# Reshaping a minibinder against a bacterial Trm112 family protein

The target was a bacterial Trm112 family protein, and the starting design a 93-residue helical minibinder. All structures and outcomes here were computed, and none was confirmed by experiment.

Target sequence: MNASLLNKLCCPIDKHDLNIRIFAQHEDGEIKEALLTCPACSRYYPVVYGIPIMTPDAYREKALEEPILQKWGLEIAEGASQPFLLKE

Starting design: NSKIFKEVKELVKNGNFDKVLKKVASYLKKGKYYEAADLLYLAEAKGFFKDYPEEEIAALIMIKIIKGYLKVKDKDIKESFKRNIESMIEAIQ

Here is the predicted structure of the unmutated complex.
């Protein structure tokens, strides 16, 4: 994922611009692994192999995403009022 | 489909996930969503991703996004899948 694509992305729920935390980036500047977060709703959207995962909540599977989140040292919040929040 | 199977066999022989993604993006741009999902599914089934956990995660999620688009009836949800597919195409280019 490059900066041009990043600038086009917004929260699929509230259309807010997203914050980014980069975990892996190639020497050419391509973002390979990152966490996108919405400052309005606190939802997260992972970037894996440069692919932004912005699937609707009902069609997202936490089990598919959990291995990459664990690699980044992050945990999914259990019992939260929204389904895709991280533990602090 | 024998065409998709031959493409998977050639791509697996070369061991290049970036080439798999370029072909997936080509099918998606043409509106050939079943072909894009089949390519990823067959590549995964042939063990293409066994030694590459991040590539396997990406492939499995991309299959879910494409199949979700094809299965969903709700127009707003279908449009949300479509936007994610468009983001996938741009990320691969």
């Amino acid at each position: 994922m490059n900066a041009s694509l990043l600038n086009k992305l917004c929260c699929p729920i509230d259309k807010h611009d997203l914050n980014i935390r980069i975990f892996a980036q190639h020497e050419d500047g391509e973002i390979k692994e990152a966490l996108l977060t919405c400052p309005a709703c606190s939802r997260y959207y992972p970037v894996v192999y440069g692919i932004p995962i912005m699937t609707p909540d009902a069609y997202r599977e936490k089990a598919l995403e959990e291995p990459i989140l664990q690699k980044w040292g992050l945990e999914i919040a259990e019992g939260a009022s929204q389904p895709f929040l991280l533990k602090e | 489909n024998s065409k998709i199977f031959k493409e998977v066999k050639e791509l697996v022989k070369n061991g290049n996930f970036d080439k798999v993604l370029k072909k997936v993006a080509s099918y998606l741009k043409k509106g050939k969503y079943y072909e894009a999902a089949d390519l990823l599914y067959l590549a995964e089934a042939k063990g293409f991703f066994k030694d590459y956990p991040e590539e396997e995660i990406a492939a499995l999620i991309m299959i879910k996004i494409i199949k979700g688009y094809l299965k969903v009836k709700d127009k707003d949800i279908k449009e949300s899948f479509k936007r994610n597919i468009e983001s996938m195409i741009e990320a691969i280019q």

Binder helix 2 rested on target Tyr49. Helix 4 lay across target Val48, Ile51, Ile53 and Leu64, with salt bridges to Glu61 and Lys71. Helix 5 covered target Pro56 and Tyr59, hydrogen-bonded to the backbone of Pro52, Met54 and Thr55, and reached Leu5 and Lys8.

Each round mutated the current lead, initially the starting design, and its mutations were kept only if they improved the prediction. Mutated positions always belong to the binder.

## Round 1: p.Lys64Arg/p.Ser87Ile

Lys64, on helix 4, touched target Leu64 and formed a salt bridge with Glu61. Ser87, on helix 5, only grazed target Leu5, Leu9 and Pro52. With this pair, predicted binding stayed about where it was.

Arginine preserved the bridge and isoleucine packed against all three neighbors, but binder Ile92 left target Ile51, possibly offsetting the gain.

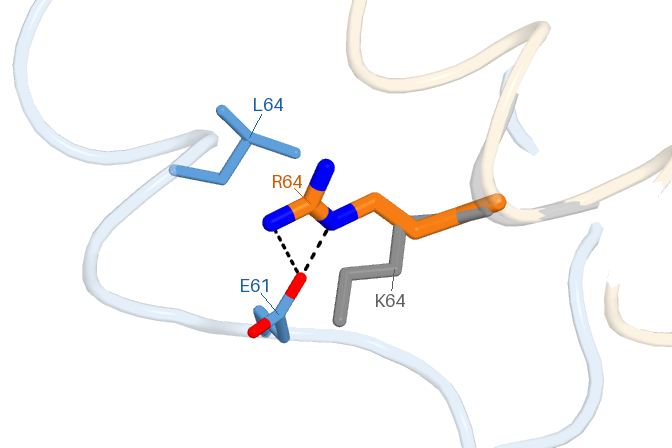
p.Lys64Arg beside target Glu61 and Leu64, with the old side chain gray, the new one orange and target residues blue. Throughout, dashed lines are the polar contacts of just the one model drawn; the discussion ignores those that don't recur across predictions.

## Round 2: p.Phe17Tyr/p.Glu55Gln/p.Ile61Leu/p.Asn84Tyr

Phe17 and Glu55 touched target Tyr49, Ile61 met target Ile53 and Leu64, and Asn84 hydrogen-bonded to the target backbone. Taken together, the mutations appeared to disfavor modelled binding strongly.

Gln55 gained a hydrogen bond and Leu61 kept its partners, but Tyr17 lost steady contact. Tyr84 retained only the backbone bond to target Met54, suggesting that a compact amide suited this loop better.

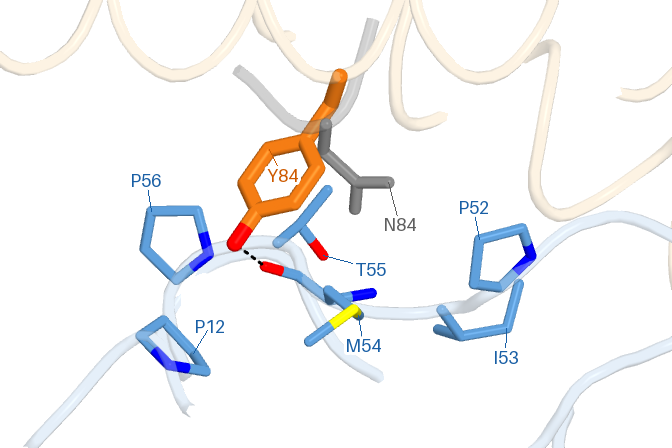
p.Asn84Tyr beside the target stretch from Pro52 to Pro56.

## Round 3: p.Phe81Leu/p.Glu90Asp

On helix 5, Phe81 covered target Thr55, Pro56 and Tyr59, while Glu90 touched target Leu5 and paired with Lys8. According to the model, these mutations likely had little effect on binding.

Leucine reached the same residues and aspartate kept the salt bridge, so the essential chemistry apparently survived.

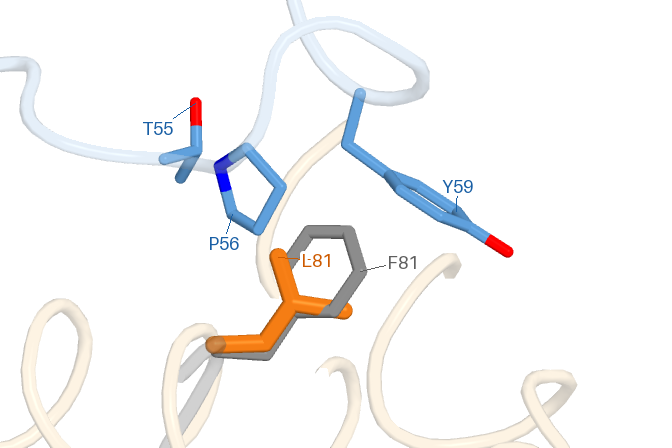
p.Phe81Leu beside target Thr55, Pro56 and Tyr59.

## Round 4: p.Glu90Gln/p.Ala91Ile

Glu90 bridged to target Lys8, and Ala91 lay loosely near target Leu5 and Ile51. Here, predicted binding got worse.

Ile91 packed against target Leu5, Gly50 and Ile51, but neutral Gln90 lost the bridge. Either the missing charge or the added bulk could have been responsible.

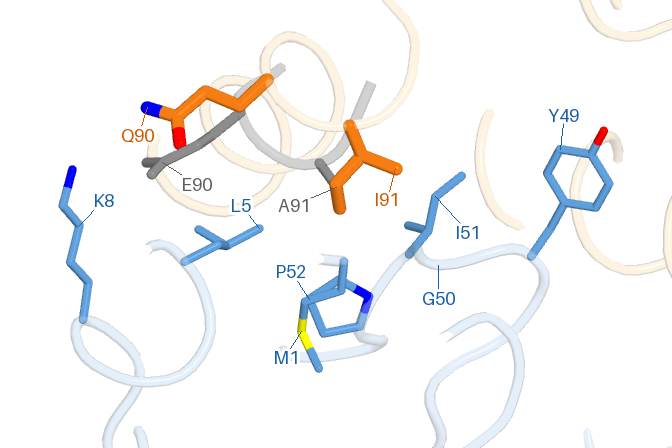
p.Ala91Ile and p.Glu90Gln near target Leu5, Lys8, Gly50 and Ile51.

## Round 5: p.Glu55Asp/p.Met62Leu/p.Met88Lys/p.Glu90Gln

Glu55 touched target Tyr49, Met62 rested on target Ile51, Met88 brushed that same isoleucine, and Glu90 paired with target Lys8. As a set, the mutations appeared to weaken predicted binding sharply.

The model could not place this variant reliably, leaving its contacts unknown. Putting a charge near hydrophobic target Ile51 while removing the partner of Lys8 was a plausible cause.

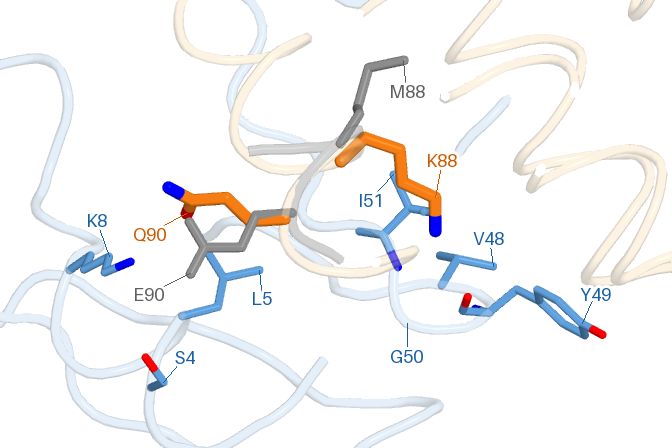
p.Glu90Gln and p.Met88Lys, laid onto the earlier design's pose, near target Leu5, Lys8 and Ile51.

## Round 6: p.Ile61Phe/p.Lys64Arg

Ile61 sat against target Ile53 and Leu64, and Lys64 bridged to target Glu61. The model indicated that this pair likely enhanced binding, and it became the current lead.

Phe61 kept both partners and added target Val48 and Glu65, while Arg64 maintained the bridge. Binder Met88 also settled against target Ile51. Since arginine had appeared in round 1 without benefit, the ring's broader coverage was the likelier cause, although it was never tested alone.

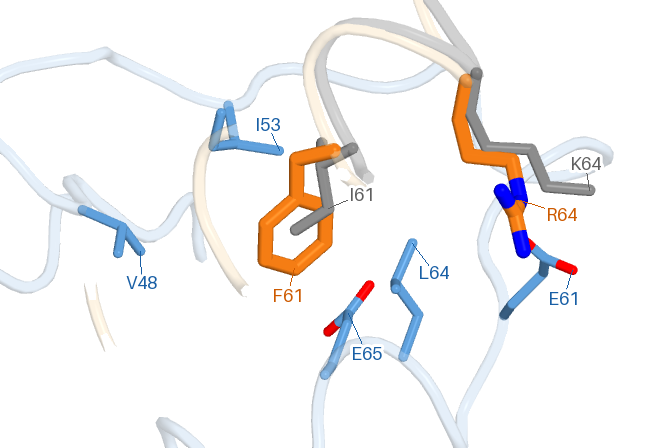
p.Ile61Phe and p.Lys64Arg among target Val48, Ile53, Glu61, Leu64 and Glu65.

## Round 7: p.Phe5Tyr/p.Ala58Leu

Phe5, on helix 1, had no lasting target contact, while Ala58, on helix 4, touched target Val48. For this pair, predicted binding remained much the same.

Tyr5 stayed unengaged. Leu58 added target Tyr49 and Ile51, but binder Ile57 lost target Val48 and Ile68, so packing seemed merely redistributed.

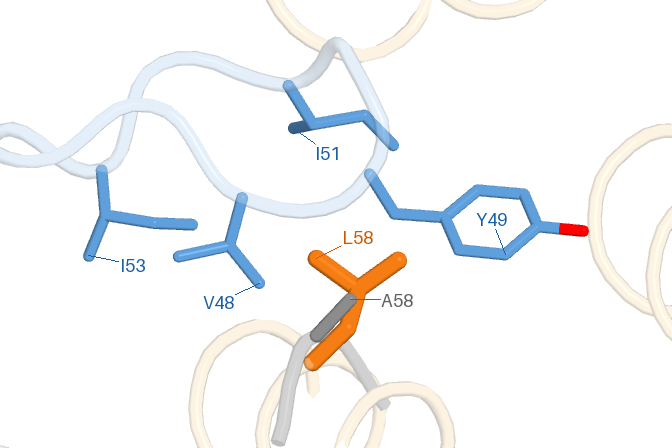
p.Ala58Leu beside target Val48, Tyr49, Ile51 and Ile53.

## Round 8: p.Leu21Arg/p.Leu60Phe/p.Phe61Leu/p.Arg83Lys

Leu21 touched target Tyr49, Leu60 met target Leu64, Phe61 covered its hydrophobic patch, and Arg83 lay near target Lys15. Together, the mutations appeared to disfavor modelled binding.

Leu61 gave up target Val48 and Glu65, and Phe60 hardly reached target Leu64. Arg21 approached the like-charged target Lys32, while Lys83 remained near Lys15. Thinner packing and added repulsion may both have mattered.

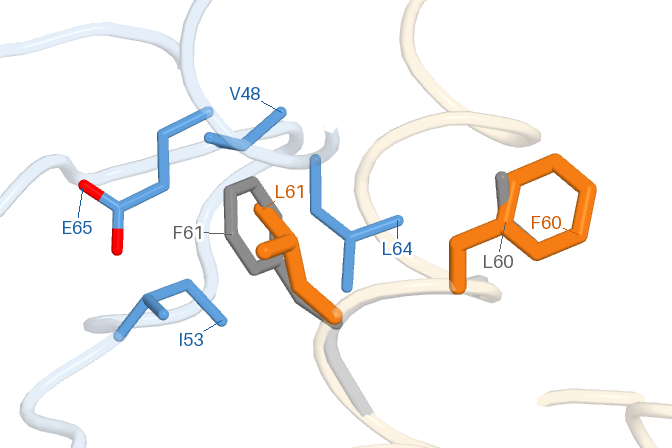
p.Phe61Leu and p.Leu60Phe near target Val48, Ile53, Leu64 and Glu65.

## Round 9: p.Glu54Asp/p.Ala91Leu

Glu54, on helix 4, bridged to target Lys71 while lying near Glu33. Ala91 now touched target Ile51. By the model's account, these mutations likely diminished binding.

Asp54 kept both charge interactions. Leu91 met target Met1, Leu5 and Pro52 instead of Ile51, which binder Met88 also lost. As in round 4, a larger residue at 91 may have fitted poorly.

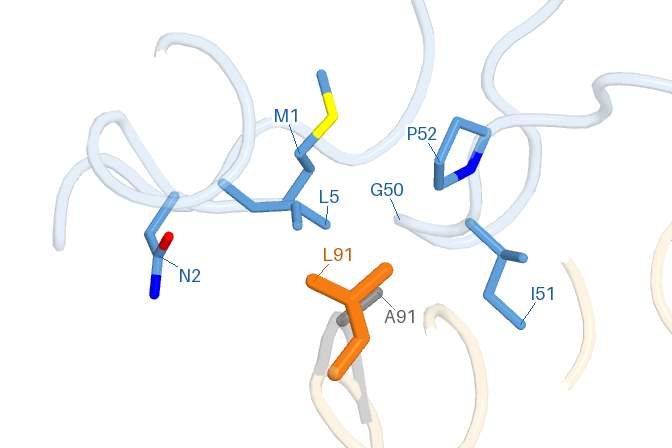
p.Ala91Leu near target Met1, Leu5, Ile51 and Pro52.

## Round 10: p.Leu21Asn/p.Ile57Asp/p.Phe61Val/p.Phe81Ala

Leu21 touched target Tyr49, Ile57 met target Val48 and Ile68, Phe61 covered its patch, and Phe81 rested on target Pro56 and Tyr59. With these mutations, predicted binding got far worse.

Asn21 and Asp57 made no steady contact, Val61 lost target Leu64 and Glu65, and Ala81 lost target Tyr59. Stripping so much hydrophobic surface probably explained the drop.

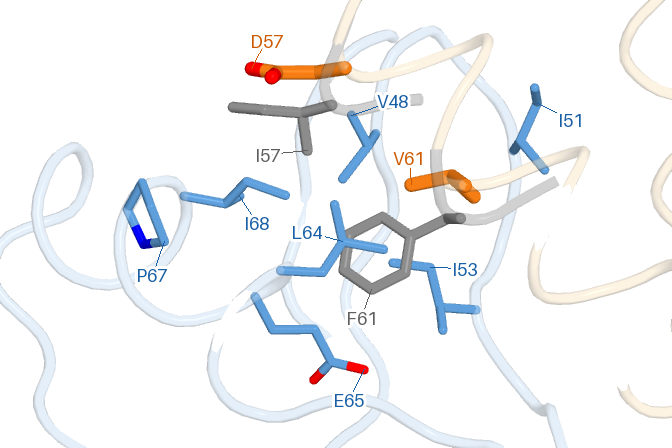
p.Phe61Val and p.Ile57Asp near target Val48, Ile53, Leu64 and Ile68.

## Round 11: p.Glu54Asp/p.Ala58Ser/p.Phe61Trp/p.Ser80Glu

Glu54 paired with target Lys71, Ala58 and Phe61 shared target Val48, and Ser80, on helix 5, skimmed target Pro56. Collectively, the mutations appeared to disfavor modelled binding heavily.

Asp54 kept its bridge, Trp61 added target Pro46, and Glu80 reached Pro56, while Ser58 made only glancing contact. The contacts did not explain so large a loss.

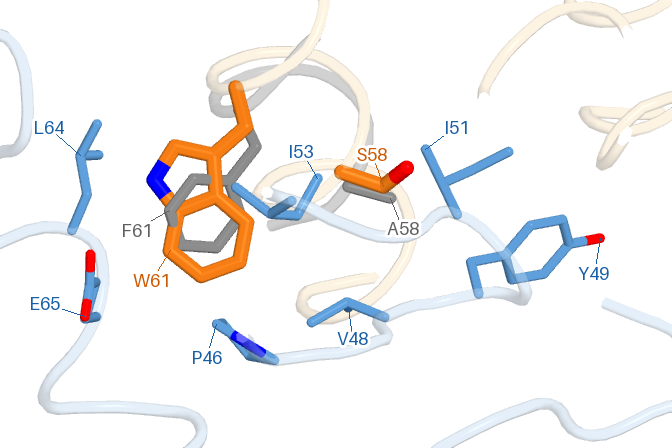
p.Phe61Trp and p.Ala58Ser near target Pro46, Val48, Ile53 and Leu64.

## Round 12: p.Phe17Tyr/p.Glu55Gln/p.Phe81Val/p.Ala91Ile

Phe17 and Glu55 touched target Tyr49, Phe81 covered target Pro56 and Tyr59, and Ala91 met target Ile51. The model suggested that binding was likely much diminished.

Tyr17 and Gln55 still touched target Tyr49, but binder Asp18 and Leu21 let go of it, and Val81 fell short of target Tyr59. Ile91 added contacts that apparently could not compensate.

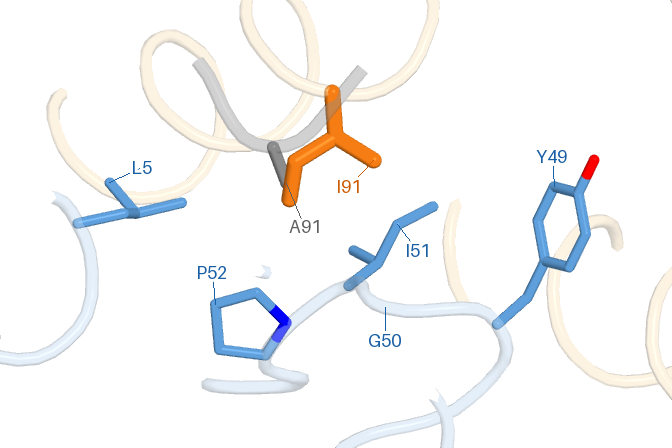
p.Ala91Ile beside target Leu5, Gly50 and Ile51.

## Round 13: p.Ala58Val/p.Phe61Tyr/p.Asn84Phe/p.Glu90Thr

Ala58 and Phe61 touched target Val48, Asn84 bonded to the backbone of target Pro52 and Met54, and Glu90 paired with target Lys8. This time, predicted binding declined.

Val58 added target Ile51, and Tyr61 left Val48 while hydrogen-bonding to target Glu65 and the Glu61 backbone. Phe84 and Thr90, however, could not supply the original backbone bonds and salt bridge, which perhaps outweighed those gains.

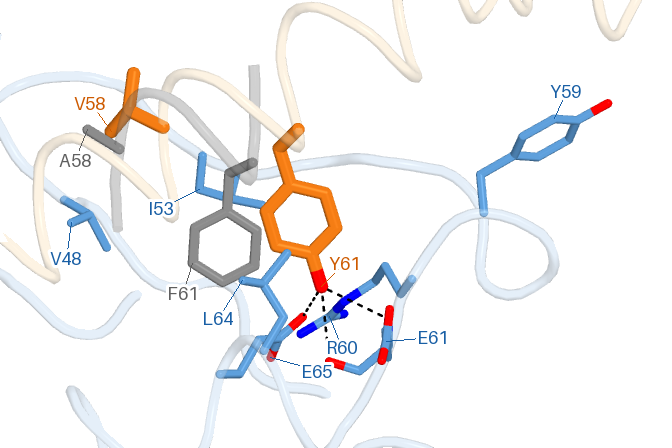
p.Phe61Tyr and p.Ala58Val near target Val48, Ile53, Glu61 and Glu65.

## Round 14: p.Glu54Gln/p.Phe81Thr

Glu54 lay between target Glu33 and Lys71, and Phe81 covered target Pro56 and Tyr59. As a pair, the mutations appeared to disfavor modelled binding.

Gln54 replaced repulsion from target Glu33 with a hydrogen bond but surrendered the Lys71 bridge. Thr81, like alanine and valine before it, missed target Tyr59. Either loss could have been responsible.

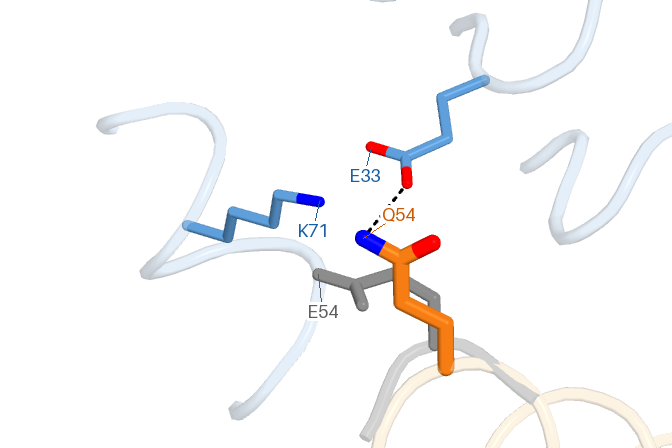
p.Glu54Gln beside target Glu33 and Lys71.

## Round 15: p.Phe17Leu/p.Ala58Leu/p.Ser80Ala/p.Ile92Glu

Phe17 touched target Tyr49, Ala58 met Val48, Ser80 skimmed Pro56, and Ile92 rested on Ile51. In the model, these mutations likely diminished binding greatly.

Leu17 and Glu92 kept their partners, Ala80 remained marginal, and binder Met62 lost target Ile51. Leu58 packed as in round 7, where it was tolerated, so suspicion fell more on the lost ring at 17 or the new charge against target Ile51.

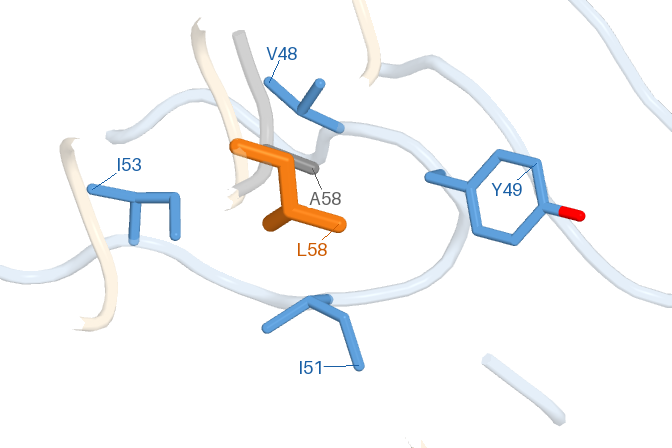
p.Ala58Leu among target Val48, Tyr49, Ile51 and Ile53.

## Round 16: p.Ala58Asn/p.Leu60Met/p.Phe61Ile/p.Phe81Tyr

Ala58 touched target Val48, Leu60 met target Leu64, Phe61 spanned both, and Phe81 covered target Pro56 and Tyr59. For this combination, predicted binding fell steeply.

Met60 and Tyr81 kept their partners, but Asn58 shifted to target Tyr49, and Ile61 lost target Val48 and Glu65. Uncovering Val48 and adding a polar group nearby probably contributed.

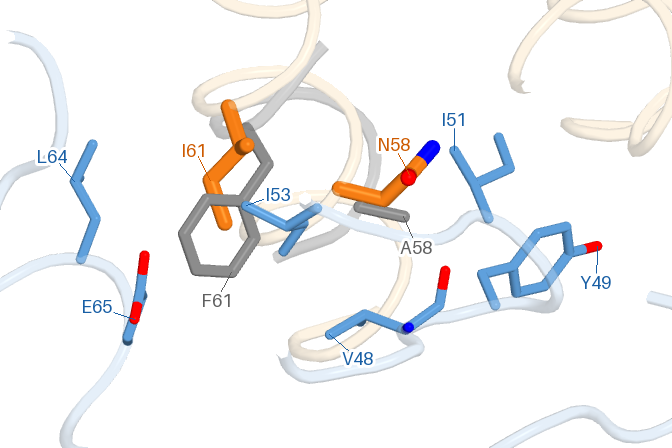
p.Phe61Ile and p.Ala58Asn near target Val48, Tyr49, Ile53 and Leu64.

## Round 17: p.Phe49Tyr/p.Ile57Lys/p.Ser80Leu/p.Ser87Ile

The binder's loop residue Phe49 had no steady target contact, and Ile57 touched target Val48 and Ile68. Ser80 and Ser87 only grazed the target, near Pro56 and Pro52 respectively. Taken together, the mutations appeared to favor modelled binding, and this variant became the current lead.

Binder Tyr49 stayed unengaged. Lys57 lay against target Pro67 and Ile68, presumably through its long aliphatic stem. Leu80 packed against target Pro56, and Ile87 against target Leu9 and Pro52. Filling these gaps plausibly helped, but no mutation was isolated, and Ile87 had brought no evident gain in round 1.

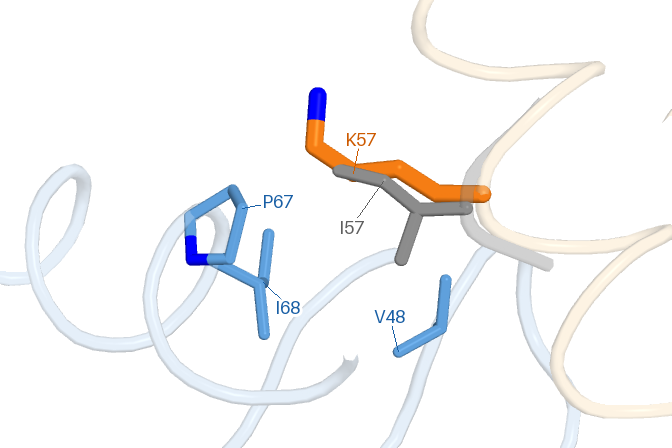
p.Ile57Lys near target Val48, Pro67 and Ile68.

## The final design

The round 17 variant was the best overall, with a confidently modelled interface and far better predicted binding than the start. It carried p.Phe49Tyr/p.Ile57Lys/p.Ile61Phe/p.Lys64Arg/p.Ser80Leu/p.Ser87Ile.

Final sequence: NSKIFKEVKELVKNGNFDKVLKKVASYLKKGKYYEAADLLYLAEAKGFYKDYPEEEKAALFMIRIIKGYLKVKDKDIKELFKRNIEIMIEAIQ

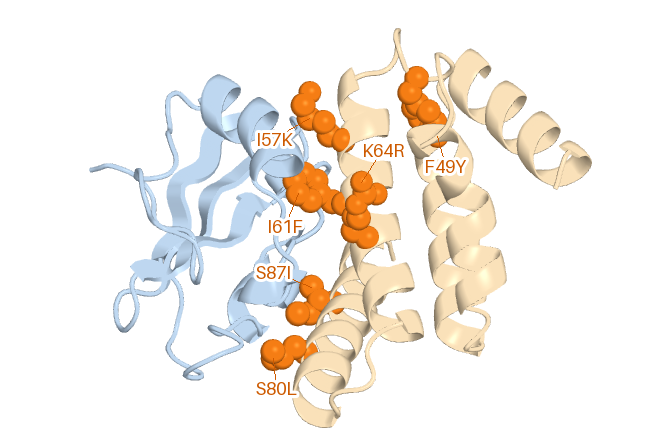
The final complex, with the target pale blue, the binder pale orange and side chains differing from the start as orange spheres.

## What this target wanted from a binder

Because mutations came in groups, each preference was an inference. The predictions favored phenylalanine at binder position 61, spanning target Val48, Ile53, Leu64 and Glu65, and phenylalanine or leucine at 81, reaching target Pro56 and Tyr59. They also favored Phe17, Asp18 and Leu21 around target Tyr49, and nonpolar residues at 62, 88, 91 and 92 around target Ile51. Hydrophobic side chains at 80 and 87 and lysine at 57 belonged to the best combination.

Among polar contacts, the predictions favored Asn84 against the target backbone, a basic residue at 64 facing target Glu61, and acidic residues at 54 and 90 facing target Lys71 and Lys8.

Choices to avoid, seen only in designs predicted to bind worse, included short side chains at 81, bulk at 91, aromatics at 84, polar residues at 58, charges beside target Ile51 and any departure from phenylalanine at 61 once it was in place.